# Nanobody mutations at the interface with translation initiation factor IF-1

The target is translation initiation factor IF-1, a small protein that helps the ribosome begin protein synthesis. Its binding site is a β-sheet surface of hydrophobic and charged residues, together with neighbouring loops and an asparagine-rich N-terminal segment. All structures and binding outcomes here are computational estimates, and none has been measured.

Target sequence: METENTNINNTNNSQSSNQQSSQKAIRTEGRVLEALPNAFFKVLLDDKREIMGFLSGKMRLNKITILPGDKVTIEMSPYDKDKGRIVYRLK

Starting nanobody: EVQLVESGGGLVQPGRSLTLSCAASGFTVSDNAMGWYRQAPGKQRELVAAIYGGGTYYADSVKGRFTISRDNAKNSIYLQMNSLRPEDTALYYCAAISLDIRKENYWGQGTQVTVSS

A model of the two together, with the target as the first chain:
Amino acid sequence: METENTNINNTNNSQSSNQQSSQKAIRTEGRVLEALPNAFFKVLLDDKREIMGFLSGKMRLNKITILPGDKVTIEMSPYDKDKGRIVYRLK
Amino acid sequence: EVQLVESGGGLVQPGRSLTLSCAASGFTVSDNAMGWYRQAPGKQRELVAAIYGGGTYYADSVKGRFTISRDNAKNSIYLQMNSLRPEDTALYYCAAISLDIRKENYWGQGTQVTVSS
């Protein structure tokens, strides 16, 4: 049954222990292949893997625009090799 | 409590279709990034498709054959898998994708898809 806030990224009433530690995110580089709605991006990493990328909060605040072909720095999840956060645009 | 329950897997012949379903509880699917991942024997789990707001993402290996969709009234997501190939054989997982890269996704238990003649 739904009750209140149901967004897993907003934990107003729960400290669910789905996470374990403050592990450091590994940074890598890639190129943006496609800009998708809701600030999703298809990114081709330098190791040729394609991942789902999304903008960091800081880049959104600074109104950084990401276009196909841009070279980007990505913080990779230690838990999910197919998702990453775009933290820097290199061109 | 976040729960994800997959269904719809099975054994099918190459070239056939399957639809996977994932019913979510404890959160609202439309407010979250959701996805389908798969893990073949001896391989790492890989993202197949994701949906967030009005956007979708597909791995190149399935683009044009698989379609992710969302039914907000049923708090569910689906994966329509067409033109199935033996290399699509895997355990398929529904996930609620955490946008905090330092947190695990929420995972279902998986549903097996086997494509074999």

Numbering runs sequentially along each chain and follows no antibody scheme. In the starting model, CDR1 lies along target T6, N7 and I8, while CDR2 covers the region around target L36, F40 and M52. CDR3 reaches target F54 and the stretch from E75 to R85, and the framework forms salt bridges with target E34 and K42. Each candidate is made from the best design so far and compared with it.

## The CDR3 loop

R102D leaves predicted affinity about the same, and the starting design is retained. Binder R102 only grazes target Q19, S21, Q23 and Y79, and the aspartate is similarly peripheral beside target P78 and Y79. Neither the charge reversal nor the loss of contacts from binder E104 and Y106 to target N18 appears to matter much.

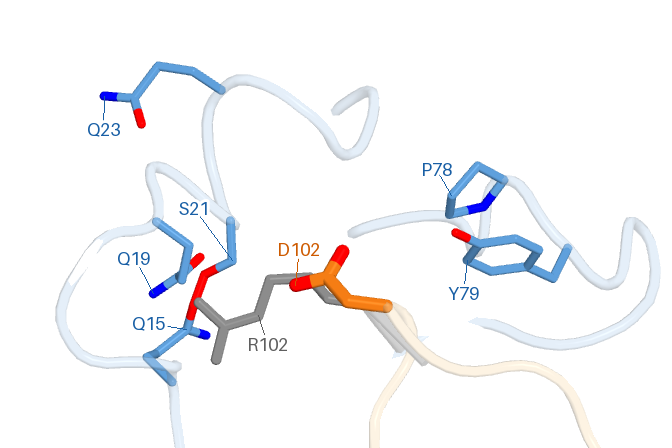
R102D, with the old side chain in gray, the new one in orange, and target residues including Q19, Q23, P78 and Y79 in blue. In every panel, a dashed line is a polar contact in that particular model; some don't hold up in repeat predictions, and the text doesn't count them.

R102G, at the same position, ranks worse. The glycine makes only glancing contact with target Y79, and neighbouring binder I101 loses its backbone hydrogen bond to target S77 and its packing against G84. Since aspartate is tolerated here, added loop flexibility is a likelier cause than the missing positive charge.

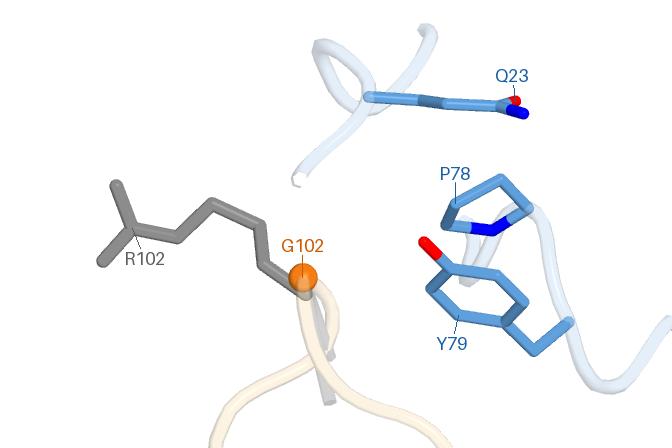
R102G beside target Q23, P78 and Y79.

With S98W, the modelled interaction gets much weaker. Binder S98 forms a backbone hydrogen bond to target K83, whereas the tryptophan finds no consistent partner. The nanobody shifts, and despite some new packing elsewhere, CDR1 loses contacts with target T6, N7 and I8. The original arrangement probably has no room for so large a ring.

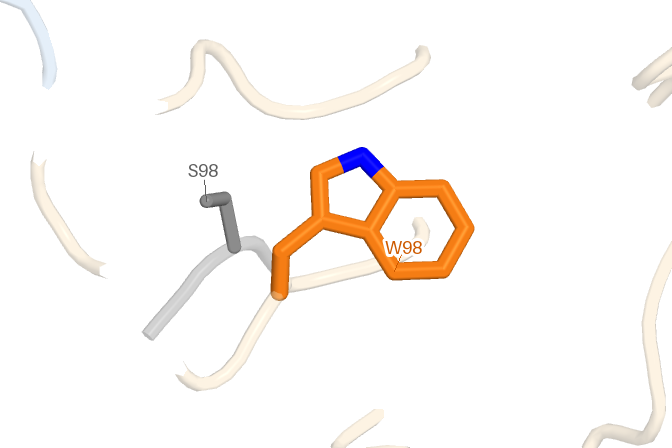
S98W, with the old binder superimposed on the new pose and no target residue near enough to show.

Predicted affinity falls with L99Y. Like the leucine, the tyrosine rests against target N9 and F54 and forms a backbone hydrogen bond to N9. Binder Y58 loses its backbone bond to target K42, and contacts with target N18 disappear, but the contacts at position 99 itself do not explain the decline.

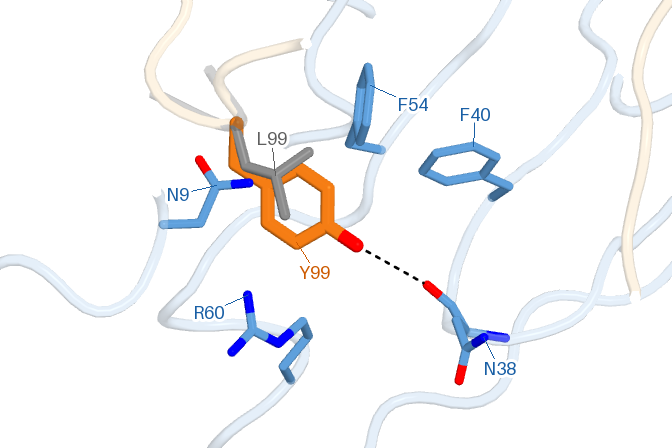
L99Y among target N9, N38, F40, F54 and R60.

## CDR2 and the sheet surface

Y58L ranks about level with the starting design and is not kept. Binder position 58 bonds to target K42 through its backbone, which leucine can do as well as tyrosine. The aromatic ring therefore seems dispensable, and a new contact between binder A33 and target F40 brings no evident gain.

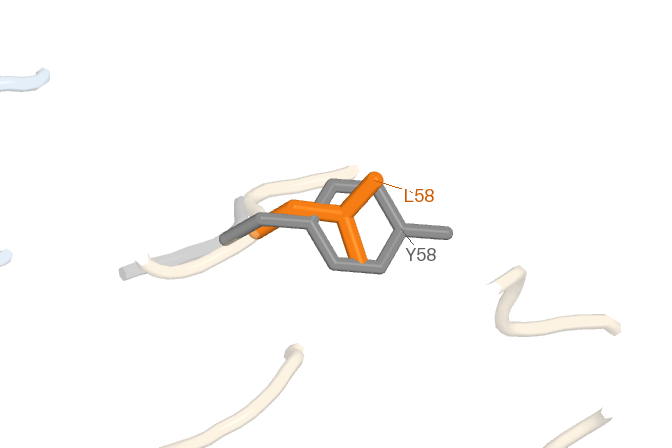
Y58L, with no target residue close enough to be drawn.

T56V also leaves the modelled interaction essentially unchanged. Threonine and valine have similar shapes, and each merely brushes target L36. Exchanging a hydroxyl for a methyl group appears to count for little at this margin of the interface, and the threonine stays.

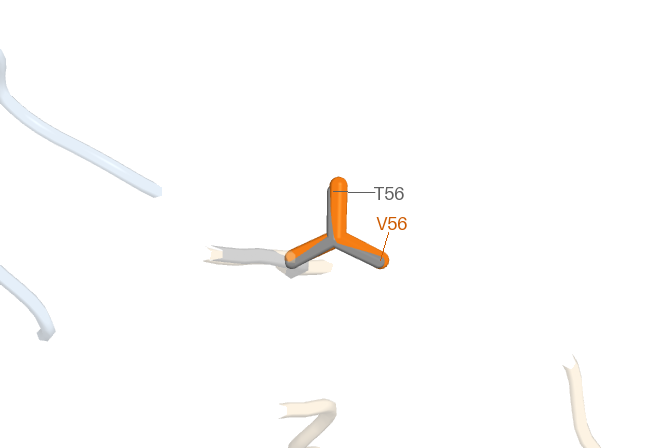
T56V, without any target residue in drawing range.

The G55T candidate is expected to be a weaker binder. Where the glycine hardly reaches target P37, threonine packs against it and hydrogen bonds to both its backbone and target N38. Binder Y52, however, loses its packing against N38. The new bonds may not repay that loss, or the loop may need a backbone shape that suits glycine.

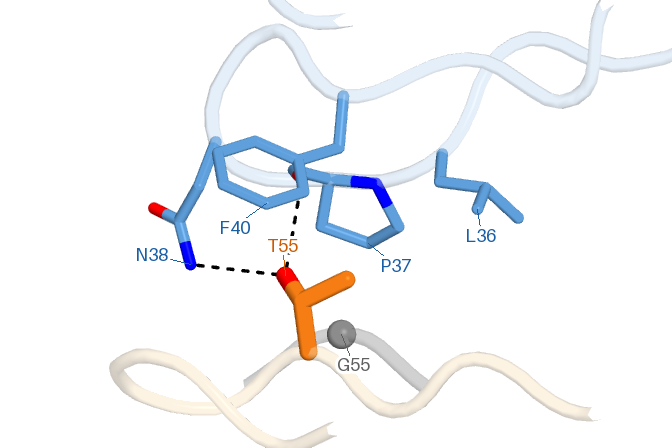
G55T next to target L36, P37, N38 and F40.

With Y57V, predicted affinity rises, and this candidate becomes the best design so far. The tyrosine spreads across target L36, K42, I51 and M52, while the smaller valine meets target F40, and binder Y52 gains contact with target F54. The gain comes even though binder Y58 and D60 lose their hydrogen bond and salt bridge to target K42. A compact hydrophobic side chain may let CDR2 settle more comfortably on the sheet.

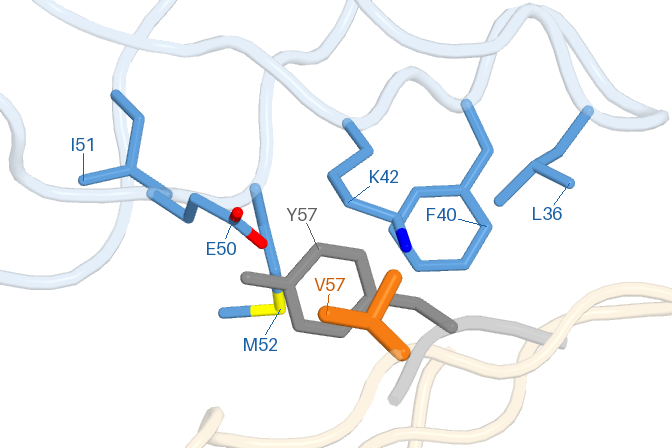
Y57V with target L36, F40, K42, E50, I51 and M52.

## The base of CDR3 and the CDR2 face

N105G, made on the Y57V background, ranks far worse. The asparagine hydrogen bonds to target D80 and K83, which glycine can scarcely reach. The pose changes, and although new contacts form, binder Y37 loses its hold on target D80 and binder T28 loses its backbone bond to target T6. The side-chain amide probably helps to position CDR3 against this charged region.

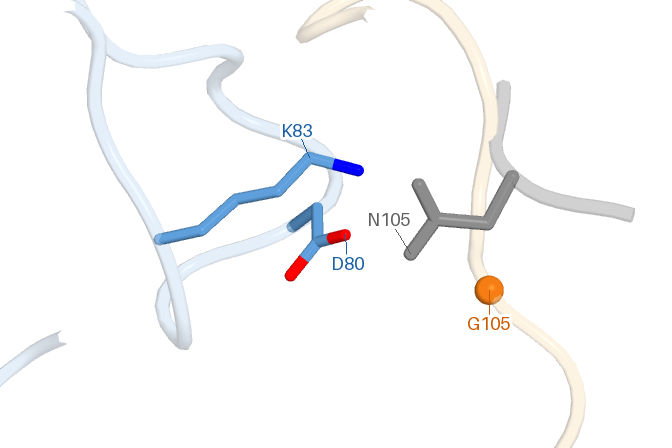
N105G facing target D80 and K83.

Y52G makes the modelled interaction much weaker. The tyrosine in CDR2 lies against target N38, F40 and F54, whereas glycine retains only a faint contact with target L36. The nanobody repositions, with framework Y37 moving from target D80 to D82. Removing a ring that covers exposed phenylalanines is a plausible source of the large loss.

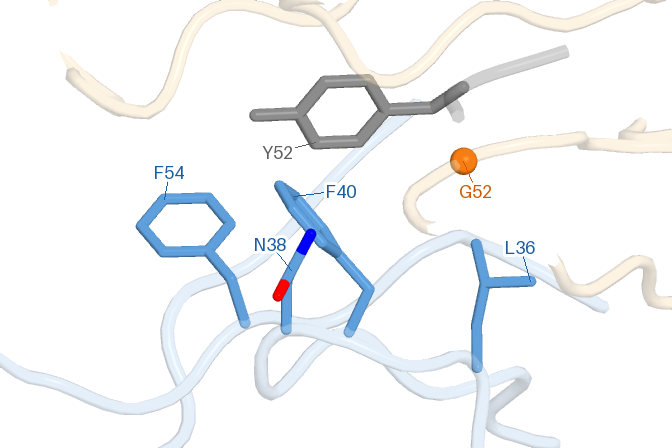
Y52G with target L36, N38, F40 and F54.

Y106W ranks better and is carried forward with Y57V. Both aromatic residues contact target I8 from the end of CDR3, but with tryptophan the pose shifts. Binder V2 joins the packing on I8, binder A33 meets target F40, and binder R45 forms a salt bridge with target D82, while framework contacts to target D80 and K81 are lost. The benefit may come from the broader ring against I8, from the new seating, or from both.

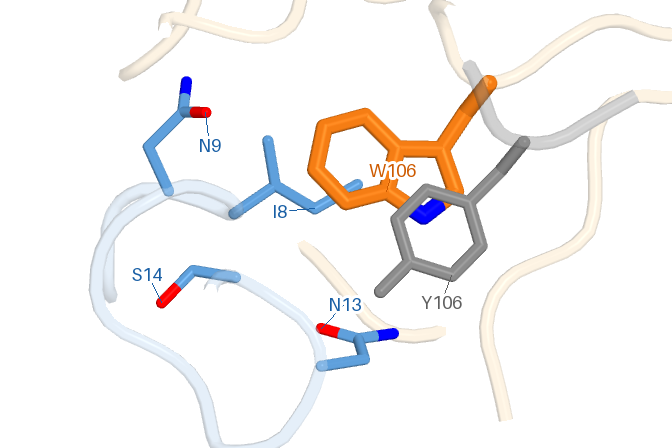
Y106W near target I8, N9, N13 and S14.

Predicted affinity falls sharply with V57E. In the best design so far, binder V57 now sits against target E34, L36 and K42. The glutamate candidate cannot be placed on the target with confidence, so its contacts are unknown. A negative charge beside hydrophobic L36 and acidic E34 is plausibly unfavourable, even with K42 nearby.

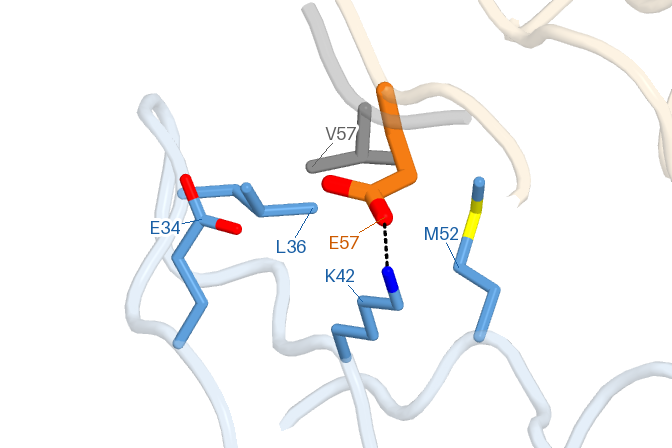
V57E with target E34, L36, K42 and M52.

## CDR1 and CDR3 across the sheet and N-terminal segment

A33L strengthens the modelled interaction and joins Y57V/Y106W in the best design so far. The alanine in CDR1 touches target F40, and the longer leucine reaches both F40 and M52. Binder V57 and I97 also gain contact with M52, although I97 leaves F40, and binder Y52 adds target P37. Leucine appears to fill space over this hydrophobic patch that alanine leaves open.

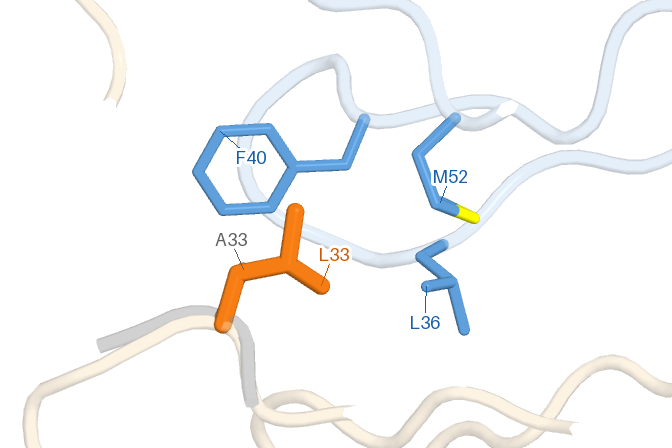
A33L beside target L36, F40 and M52.

D31Y produces no clear change in predicted affinity and is not adopted. The aspartate hydrogen bonds to target T6 and lies against T6 and N7. Tyrosine preserves that packing and the backbone bond to N7, but extends to target N5 and hydrogen bonds there instead of to T6. Reaching further along this probably flexible segment seems to add little.

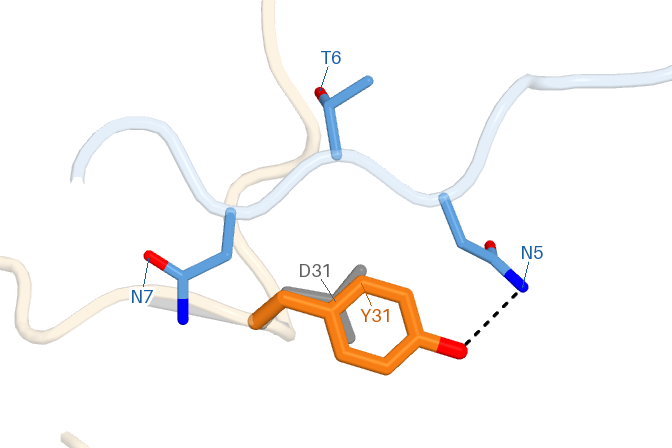
D31Y alongside target N5, T6 and N7.

The I97V candidate ranks about the same, so isoleucine stays in CDR3. Valine keeps the backbone hydrogen bond to target N9 and the packing against target K83 but no longer reaches M52. Binder Y37 also loses its bond to the backbone of target D82. The shortening may be tolerated because binder L33 and V57 already cover M52.

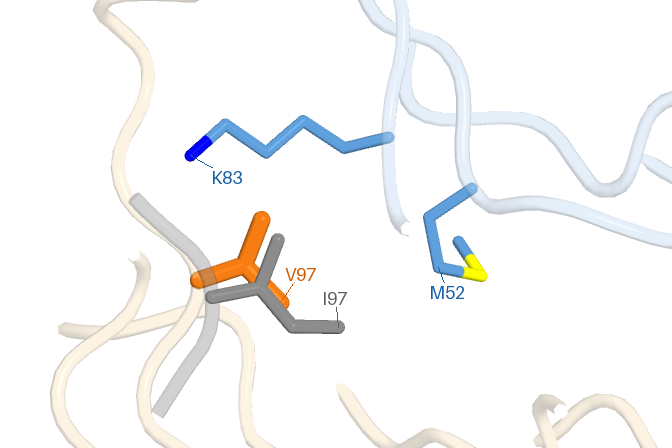
I97V with target M52 and K83.

I101T is expected to give a much weaker binder. The isoleucine in CDR3 nestles among target F54, E75, M76, G84 and R85. Threonine gives up E75 and M76 while gaining packing and a backbone hydrogen bond at target S77. The framework contacts also rearrange, and binder R45 loses its salt bridge to target D82. The smaller, more polar side chain probably fills this site poorly.

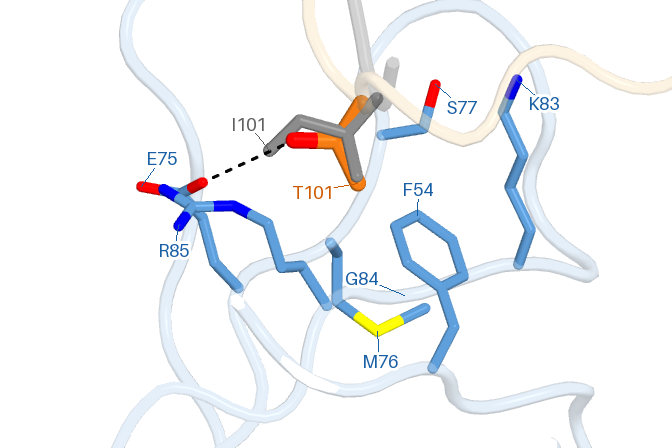
I101T among target F54, E75, M76, S77, G84 and R85.

Predicted affinity holds steady with T28S, which is not carried forward. Both residues rest against target T6 and pair with it through a hydrogen bond between backbones. The threonine methyl group thus appears unnecessary for this CDR1 contact.

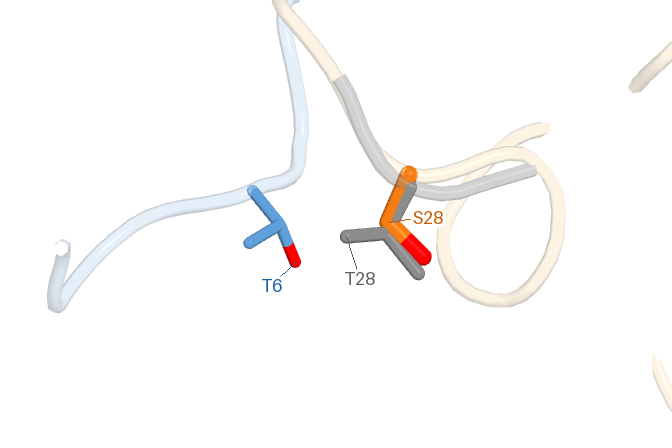
T28S next to target T6.

## The complete interface

The best design overall is A33L/Y57V/Y106W. It ranks far better than the starting nanobody, and its interface is predicted with confidence.

Final nanobody: EVQLVESGGGLVQPGRSLTLSCAASGFTVSDNLMGWYRQAPGKQRELVAAIYGGGTVYADSVKGRFTISRDNAKNSIYLQMNSLRPEDTALYYCAAISLDIRKENWWGQGTQVTVSS

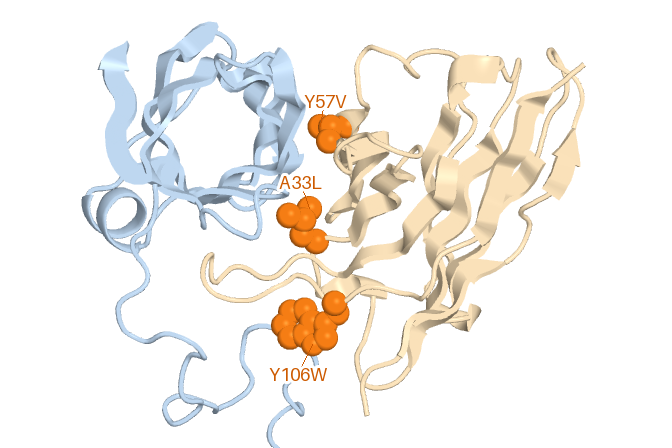
The final complex, with the target in pale blue, the binder in pale orange and the A33L/Y57V/Y106W side chains as orange spheres.

The predictions favour well-fitted hydrophobic coverage of target L36, F40, M52 and F54. On the binder, this means leucine at 33, tyrosine at 52, a compact nonpolar residue such as valine at 57, leucine in preference to tyrosine at 99, and isoleucine at 101. Beside this patch, tryptophan is preferred at binder 106, against target I8, and asparagine at binder 105, where it hydrogen bonds to target K83. Backbone hydrogen bonds hold the target's N-terminal segment. Binder R45, D60 and K63 form salt bridges with target D82, K42 and E34, respectively, although no mutation tests them directly.

Binder positions 28, 31, 56, 58 and 97 accept the substitutions tried without predicted gain, and 102 accepts aspartate. The models argue against glycine at binder 52, 102 or 105, threonine at 55 or 101, tryptophan at 98 and glutamate at 57. Extra hydrogen bonds alone do not ensure a better ranking, and the favoured changes all adjust the size of a hydrophobic or aromatic side chain that already contacts the target.